The target is a Cro/CI family transcriptional regulator from Pseudomonadota, or possibly one domain of it.

Target sequence: MEELKHFLNSLSLKEQRDFAERCGTTLGYLRKSISKKSILGAEICVAIERESKGEVTRKHLVPHWEFRWPELIE

The site is mostly helical and rich in positively charged side chains. The binder is an antibody Fv, numbered sequentially along each chain.

Starting design: VH: EVQLVESGGGLVQPGGSLRLSCAASGFTFSKADMNWVRQAPGKGLEWVGQIDAKPFKGTTHYAESVKGRFTISRDDSKNSLYLQMNSLKTEDTAVYYCARINMEEYLGIDYWGQGTTVTVSS VL: DIVMTQTPLSLSVTPGQPASISCKSSQSLKDELGYTRLNWVLQKPGQSPQRLIYEAYNRFSGVPDRFSGSGSGTDFTLKISRVEAEDVGVYYCMQVLGNITFGQGTKLEIK

The predicted pose of the binder on its target:
């Protein structure tokens, strides 16, 4: 979540809204999730990784990501 | 169109109980933070409490003036918000508004109901 | 709780003249993403409250452009460039950063 916060803070407010839309969610959902330290849904996590071009990864977003995506274990 | 319709207001004696309802329509209820706001006669607006949207586990938050006496709940299958008021005091006399914060942009309260009147009097 | 203080508490304005309402918060209303979590709300006589301004500066859809918001940090202002008869009512600032709190309200009347 800290990585997502830093990534979003590097964007203008308009760019933040556009990013959320490309991830199939809303800026409001992301804003409240960061504030509450809520775990994002798996689909949104994948979209964030895609739309941030890997700057924010699924591993960044989810504690114990190994249980959710065991295929990412090396 | 978004609609919020409060009901259940009435006259009750001090120490009594009352349950308010808010019927919601025109939006995905489970994805909204829902609030109760009250206004005593001739006074300003006072926030009573909030229940979070389903993705945030329906966590409740209360003003200090009502903690321990009021309980907010929601039934997402019925698109309904509730306020259980116990141990009512004369200072709880007010119009009670149902109010929404949607999660599309998380801007603040965007819609208010018409209100229901609670009178706590001997 | 974040304390919101409005001034003046009452304002009487000649139609067509500007009005200005001040709101001060006990702490910054800026969230972690840089949004200022301040709303303005109008309650017309005999009506439910209605939305006006979000994020200190932005009008909600349908709000006339004679309403504008400004300010930063802890000091905020709502301005009405030319007051009309339909603008009569009580104006509240409202913070949505924490548990919601309201200013005391400013009653706007036509002289």

Binder residues are marked heavy-chain or light-chain; all others belong to the target. Every structure and outcome here is computed, and none has been measured. Each trial modifies the reference, the best design so far.

## Trial 1

Problem: Heavy-chain Glu104, hydrogen-bonded to Thr26 and Gly28, goes to Tyr, and light-chain Glu32, hydrogen-bonded to Asn9, goes to His. Is the binder predicted to attach better?

Solution: No, less well, so the reference stays. The variant cannot be placed reliably on the target, leaving the cause open.

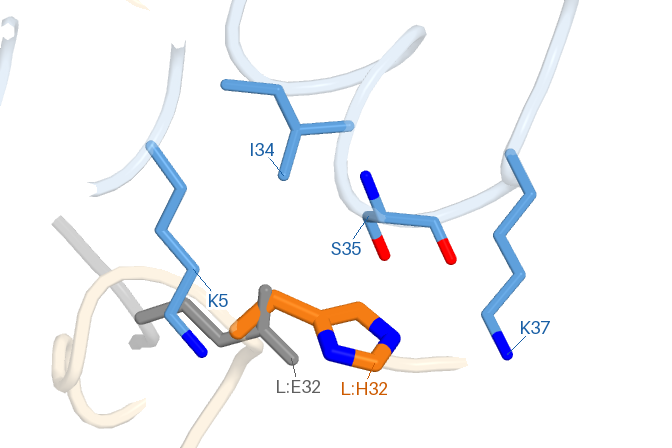
Light-chain Glu32 (gray) to His (orange), with target Lys5, Ile34, Ser35 and Lys37 (blue). Here and below, any dashes link polar atoms that lie close in one sampled model; a bond that most other predictions lack is treated as absent in the text.

## Trial 2

Problem: Heavy-chain Phe56 lies against Tyr29, Lys32, Ser33, Lys36 and Ser38; light-chain Asp31 forms a salt bridge with target Arg31. Does swapping them to Gln and Tyr, respectively, tighten predicted binding?

Solution: No, modelled binding is far weaker. The geometry is uncertain, but losing aromatic packing, a charge pair or both could be responsible.

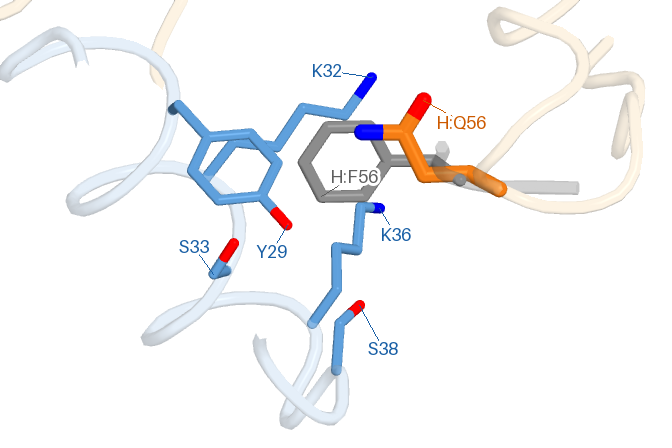
Heavy-chain Phe56 to Gln, overlaid on the reference pose, near target Tyr29, Lys32 and Ser33.

## Trial 3

Problem: Heavy-chain Met103, touching Lys32 and hydrogen-bonded to Thr26, goes to Ile. Light-chain Asp31, paired with target Arg31, goes to Glu. Is predicted binding unchanged?

Solution: No, it goes up, and this becomes the reference. Heavy-chain Ile103 bonds backbone to backbone with Tyr29, light-chain Glu31 keeps the salt bridge, and heavy-chain Tyr106 now reaches Arg31. Branched isoleucine or the longer acid may seat the loops better.

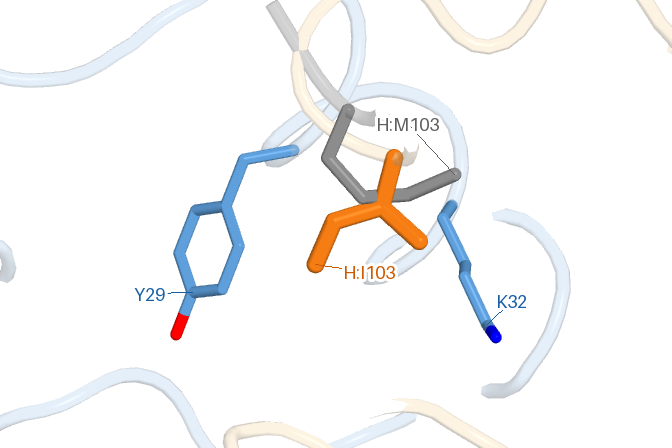
Heavy-chain Met103 to Ile, with target Tyr29 and Lys32.

## Trial 4

Problem: Heavy-chain Phe56, covering Tyr29, Lys32, Ser33 and Ser38, goes to Glu. Heavy-chain Glu104, bonded to Thr26 and Gly28, goes to Phe. Is the binder predicted to be weaker?

Solution: Yes, far weaker. No dependable arrangement emerges. An acid may be a poor substitute for the ring even beside lysine, though either swap could be responsible.

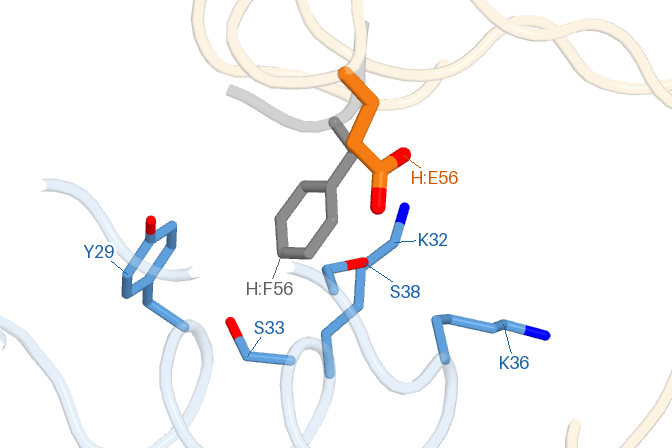
Heavy-chain Phe56 to Glu, overlaid on the reference pose, near target Tyr29, Lys32 and Lys36.

## Trial 5

Problem: Heavy-chain Phe56, on that same patch, goes to Asp, and heavy-chain Tyr106, against Gly28, Arg31 and Lys32, goes to Glu. Does predicted binding drop?

Solution: Yes, steeply, and the binder's placement is uncertain. Complementary charge probably cannot replace the broad surfaces of aromatic rings.

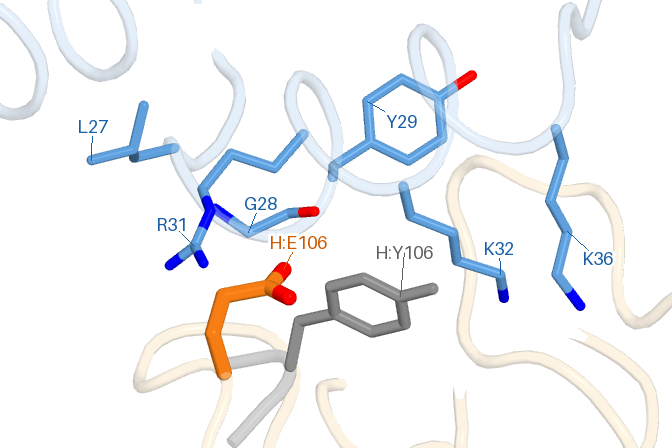
Heavy-chain Tyr106 to Glu, with target Gly28, Arg31 and Lys32.

## Trial 6

Problem: Light-chain Glu31, paired with target Arg31, goes to Trp, and light-chain Leu97, grazing Lys36, goes to Glu. Is this variant expected to bind worse?

Solution: Yes, worse. The tryptophan rests against Arg31 and Ser35, while the new glutamate finds no lasting partner. Packing may not repay the lost charge attraction.

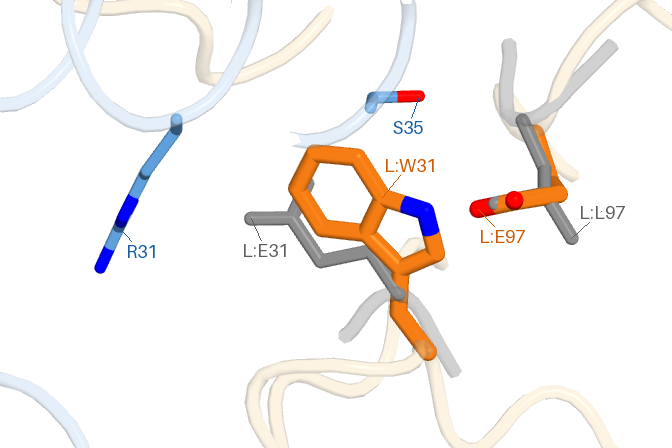
Light-chain Glu31 to Trp and light-chain Leu97 to Glu, with target Arg31 and Ser35.

## Trial 7

Problem: Heavy-chain Glu105, skimming Gly28 and Arg31, goes to Ile. Light-chain Tyr35, touching Leu13 and Arg31 and hydrogen-bonded to Gln16, goes to Trp. Does the modelled binder attach better?

Solution: No, it is predicted to attach less well. The isoleucine stays peripheral. Tryptophan keeps the packing but loses the Gln16 bond, and its bulk may fit less comfortably.

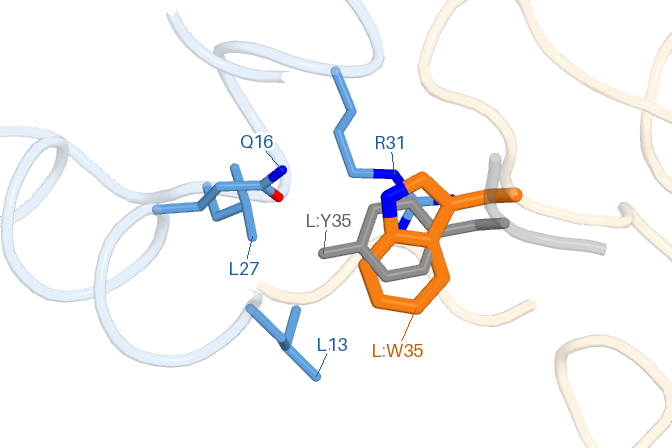
Light-chain Tyr35 to Trp, with target Leu13, Gln16 and Arg31.

## Trial 8

Problem: Heavy-chain Gly58, without a stable contact, goes to Tyr. Light-chain Glu32, which pairs with Lys5, touches Ile34 and sits near like-charged Glu2, goes to Asp. Is predicted binding tighter?

Solution: No, essentially unchanged, so neither swap is kept. The tyrosine finds no partner. Aspartate still touches Lys5 and avoids Glu2 but loses the salt bridge and Ile34, effects that may cancel.

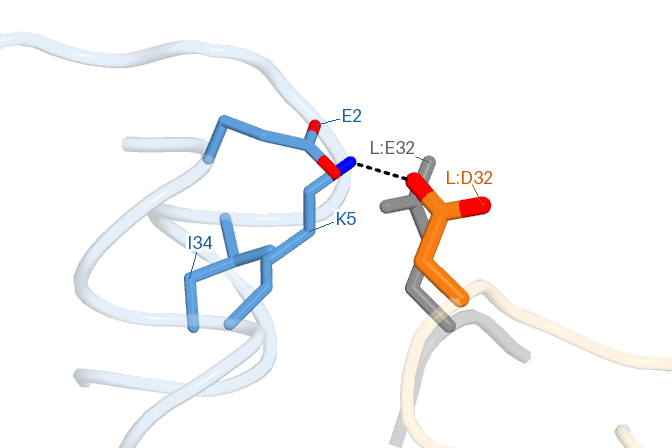
Light-chain Glu32 to Asp, with target Glu2, Lys5 and Ile34.

## Trial 9

Problem: Heavy-chain Ile103, backbone-bonded to Tyr29, goes to Thr, and light-chain Glu32, paired with Lys5, goes to Tyr. Does this leave predicted binding unchanged?

Solution: No, it goes down sharply. Threonine only brushes the target, tyrosine meets Lys5 without a salt bridge, and heavy-chain Glu104 and heavy-chain Tyr106 lose some packing. A loosened loop and the missing charge may both contribute.

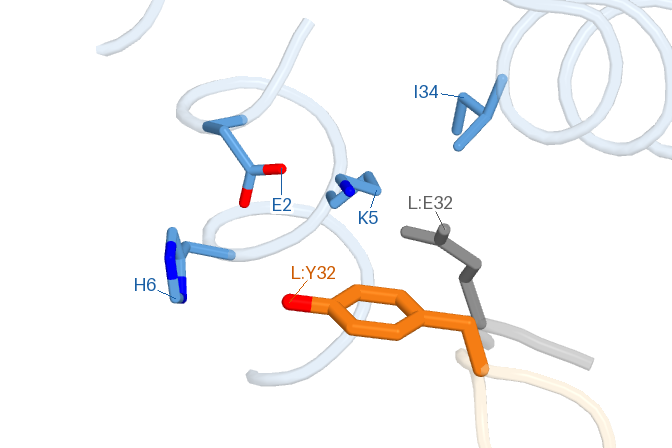
Light-chain Glu32 to Tyr, with target Glu2, Lys5, His6 and Ile34.

## Trial 10

Problem: Heavy-chain Glu104, bonded to Thr26 and Gly28, goes to Leu. Light-chain Tyr35, contacting Leu13, Gln16 and Arg31, goes to Asp. Is the binder predicted to be weaker?

Solution: Yes, much weaker. Leucine preserves the backbone bonds. Aspartate pairs with Arg31, but the ring's contacts vanish and heavy-chain Tyr106 slips off Arg31. This suggests the arginine needs aromatic cover as well as opposite charge.

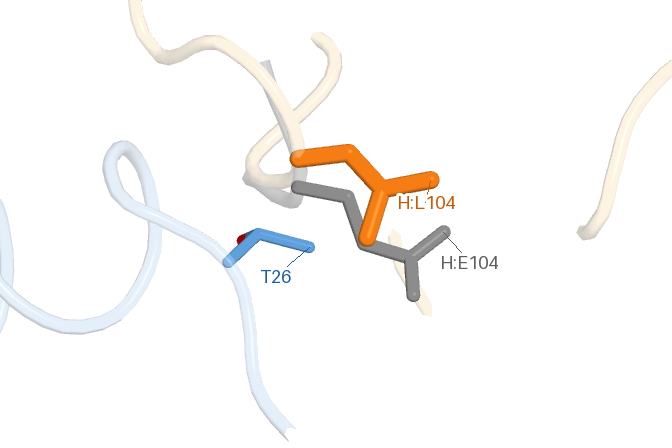
Heavy-chain Glu104 to Leu, with target Thr26.

## Trial 11

Problem: Light-chain Glu32, beside Glu2, Lys5 and Ile34, goes to Asp, and light-chain Gly34, lacking a regular partner, goes to Asn. Does predicted binding drop?

Solution: No, it climbs, giving a new reference. Aspartate keeps the Lys5 salt bridge, avoids Glu2 and gains a backbone hydrogen bond with Asn9, which the asparagine grazes. Light-chain Glu31 switches from Arg31 to Ser35, and light-chain Tyr35 releases Leu13 and Gln16. Since the same aspartate brings no gain in trial 8, asparagine may help by reshaping the loop.

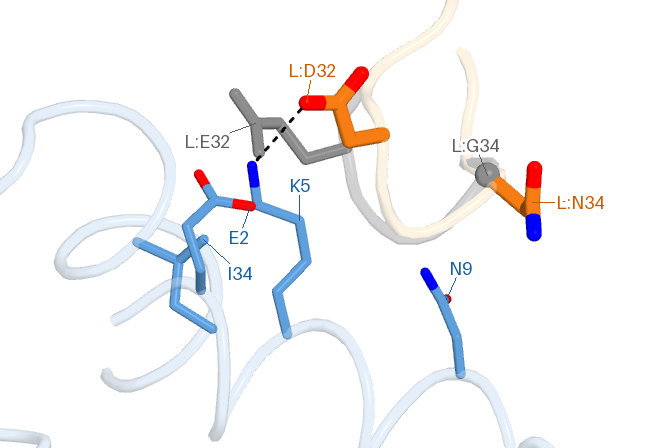
Light-chain Glu32 to Asp and light-chain Gly34 to Asn, with target Lys5 and Asn9.

## Trial 12

Problem: Heavy-chain Phe56, over Tyr29, Lys32, Ser33 and Ser38, goes to Tyr. Light-chain Asn34, grazing Asn9, goes to Asp. Is the variant expected to bind worse?

Solution: Yes, far worse. Yet tyrosine keeps the packing and adds hydrogen bonds to Tyr29 and Ser33, aspartate still grazes Asn9, and earlier light-chain contacts return. The contacts do not explain this loss.

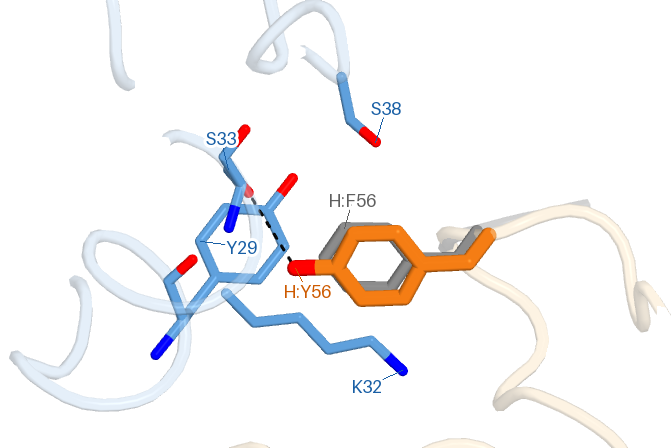
Heavy-chain Phe56 to Tyr, with target Tyr29, Lys32, Ser33 and Ser38.

## Trial 13

Problem: Heavy-chain Tyr106, against Gly28, Arg31 and Lys32, goes to Leu. Light-chain Asp32, bonded to Lys5 and Asn9, goes to Glu. Is the binder predicted to attach better?

Solution: No, far less well, despite added salt bridges elsewhere. Leucine touches the same residues and glutamate holds Lys5, but the light-chain hydrogen bonds to Asn9 and Ser35 disappear. Those losses, or leucine's lack of a flat face, may be the cost.

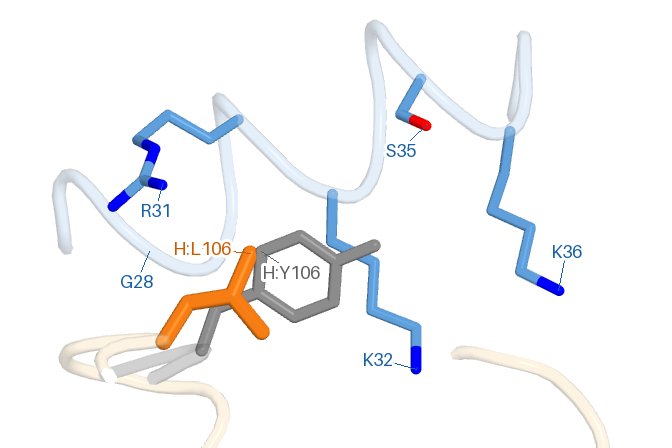
Heavy-chain Tyr106 to Leu, with target Gly28, Arg31 and Lys32.

## Trial 14

Problem: Heavy-chain Tyr106, against Gly28, Arg31 and Lys32, goes to Trp. Light-chain Tyr57, with no persistent contact, goes to Ser. Is the binder predicted to be weaker?

Solution: No, stronger, and both swaps enter the reference. Tryptophan extends the packing to Ser35 and Lys36, although light-chain Leu33 leaves Arg31. The serine remains unengaged, so the larger ring is the likelier cause, though it is not tested alone.

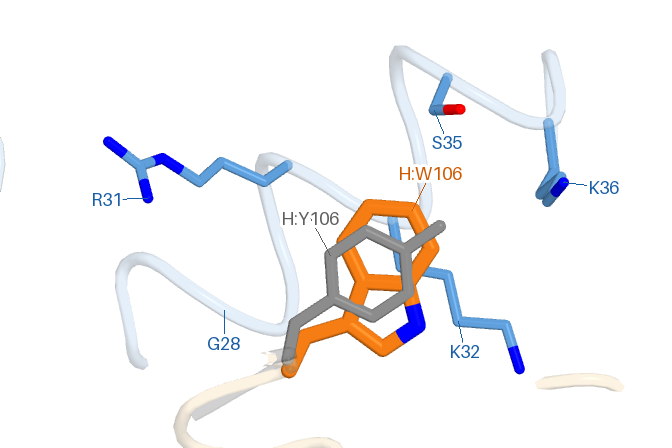
Heavy-chain Tyr106 to Trp, with target Arg31, Lys32, Ser35 and Lys36.

## Trial 15

Problem: Heavy-chain Trp106, reaching from Gly28 to Lys36, goes to Tyr. Light-chain Leu33, against Lys5 and Leu8, goes to Asn. Does predicted binding drop?

Solution: Yes, greatly. Tyrosine misses Ser35 and Lys36, asparagine merely skims Asn9, and light-chain Asp32 loses its salt bridge and hydrogen bond. Reduced nonpolar contact at either position is a plausible reason.

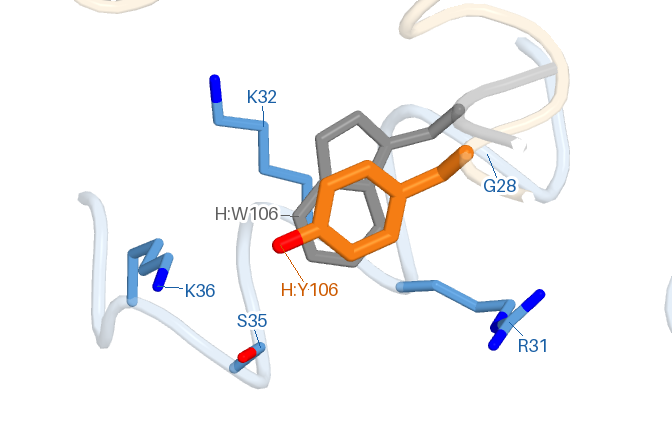
Heavy-chain Trp106 to Tyr, with target Arg31, Lys32, Ser35 and Lys36.

## Trial 16

Problem: Light-chain Glu31, hydrogen-bonded to target Ser35, goes to Ser. Light-chain Tyr35, resting on target Arg31, goes to Pro. Is the variant expected to bind worse?

Solution: Yes, far worse, so the reference stays. The new serine has no steady partner, proline hardly reaches Arg31, and contacts with Lys36 are lost. Serine is probably too short, while proline removes the aromatic face and may distort the loop.

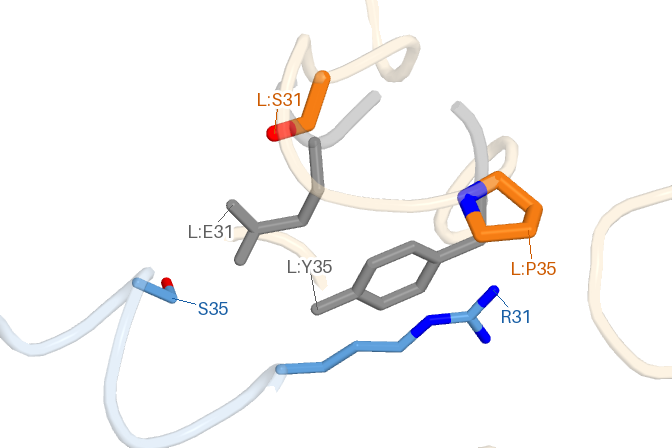
Light-chain Glu31 to Ser and light-chain Tyr35 to Pro, with target Arg31 and Ser35.

## What the target wants

The best design comes from trial 14 and is predicted to bind far better than the start. Its heavy-chain swaps are Met103 to Ile and Tyr106 to Trp; its light-chain swaps are Asp31 to Glu, Glu32 to Asp, Gly34 to Asn and Tyr57 to Ser.

Final design: VH: EVQLVESGGGLVQPGGSLRLSCAASGFTFSKADMNWVRQAPGKGLEWVGQIDAKPFKGTTHYAESVKGRFTISRDDSKNSLYLQMNSLKTEDTAVYYCARINIEEWLGIDYWGQGTTVTVSS VL: DIVMTQTPLSLSVTPGQPASISCKSSQSLKEDLNYTRLNWVLQKPGQSPQRLIYEASNRFSGVPDRFSGSGSGTDFTLKISRVEAEDVGVYYCMQVLGNITFGQGTKLEIK

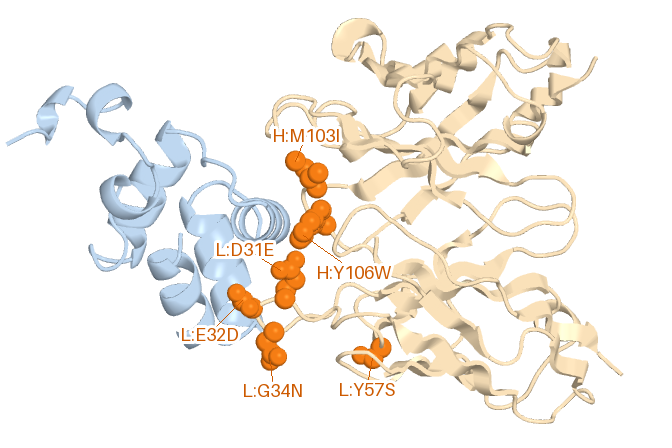
The final complex, with the target pale blue, the binder pale orange and side chains changed from the start as orange spheres.

The predictions favor aromatic cover along the target helix from Gly28 to Lys36, supplied by heavy-chain Phe56, heavy-chain Trp106 and light-chain Tyr35. Acids surround these rings: heavy-chain Asp33 and heavy-chain Asp52 pair with Lys32, light-chain Glu55 with Arg31, and light-chain Asp32 with Lys5, while light-chain Glu31 reaches Ser35. Heavy-chain Ile103 and heavy-chain Glu104 provide backbone hydrogen bonds, and light-chain Leu33 gives Lys5 and Leu8 a nonpolar partner.

Because swaps come in pairs, individual effects remain inferences. The predictions nevertheless disfavor trading those rings for acids, placing bulky rings at light-chain positions 31 and 32, or assuming that one aromatic can stand in for another.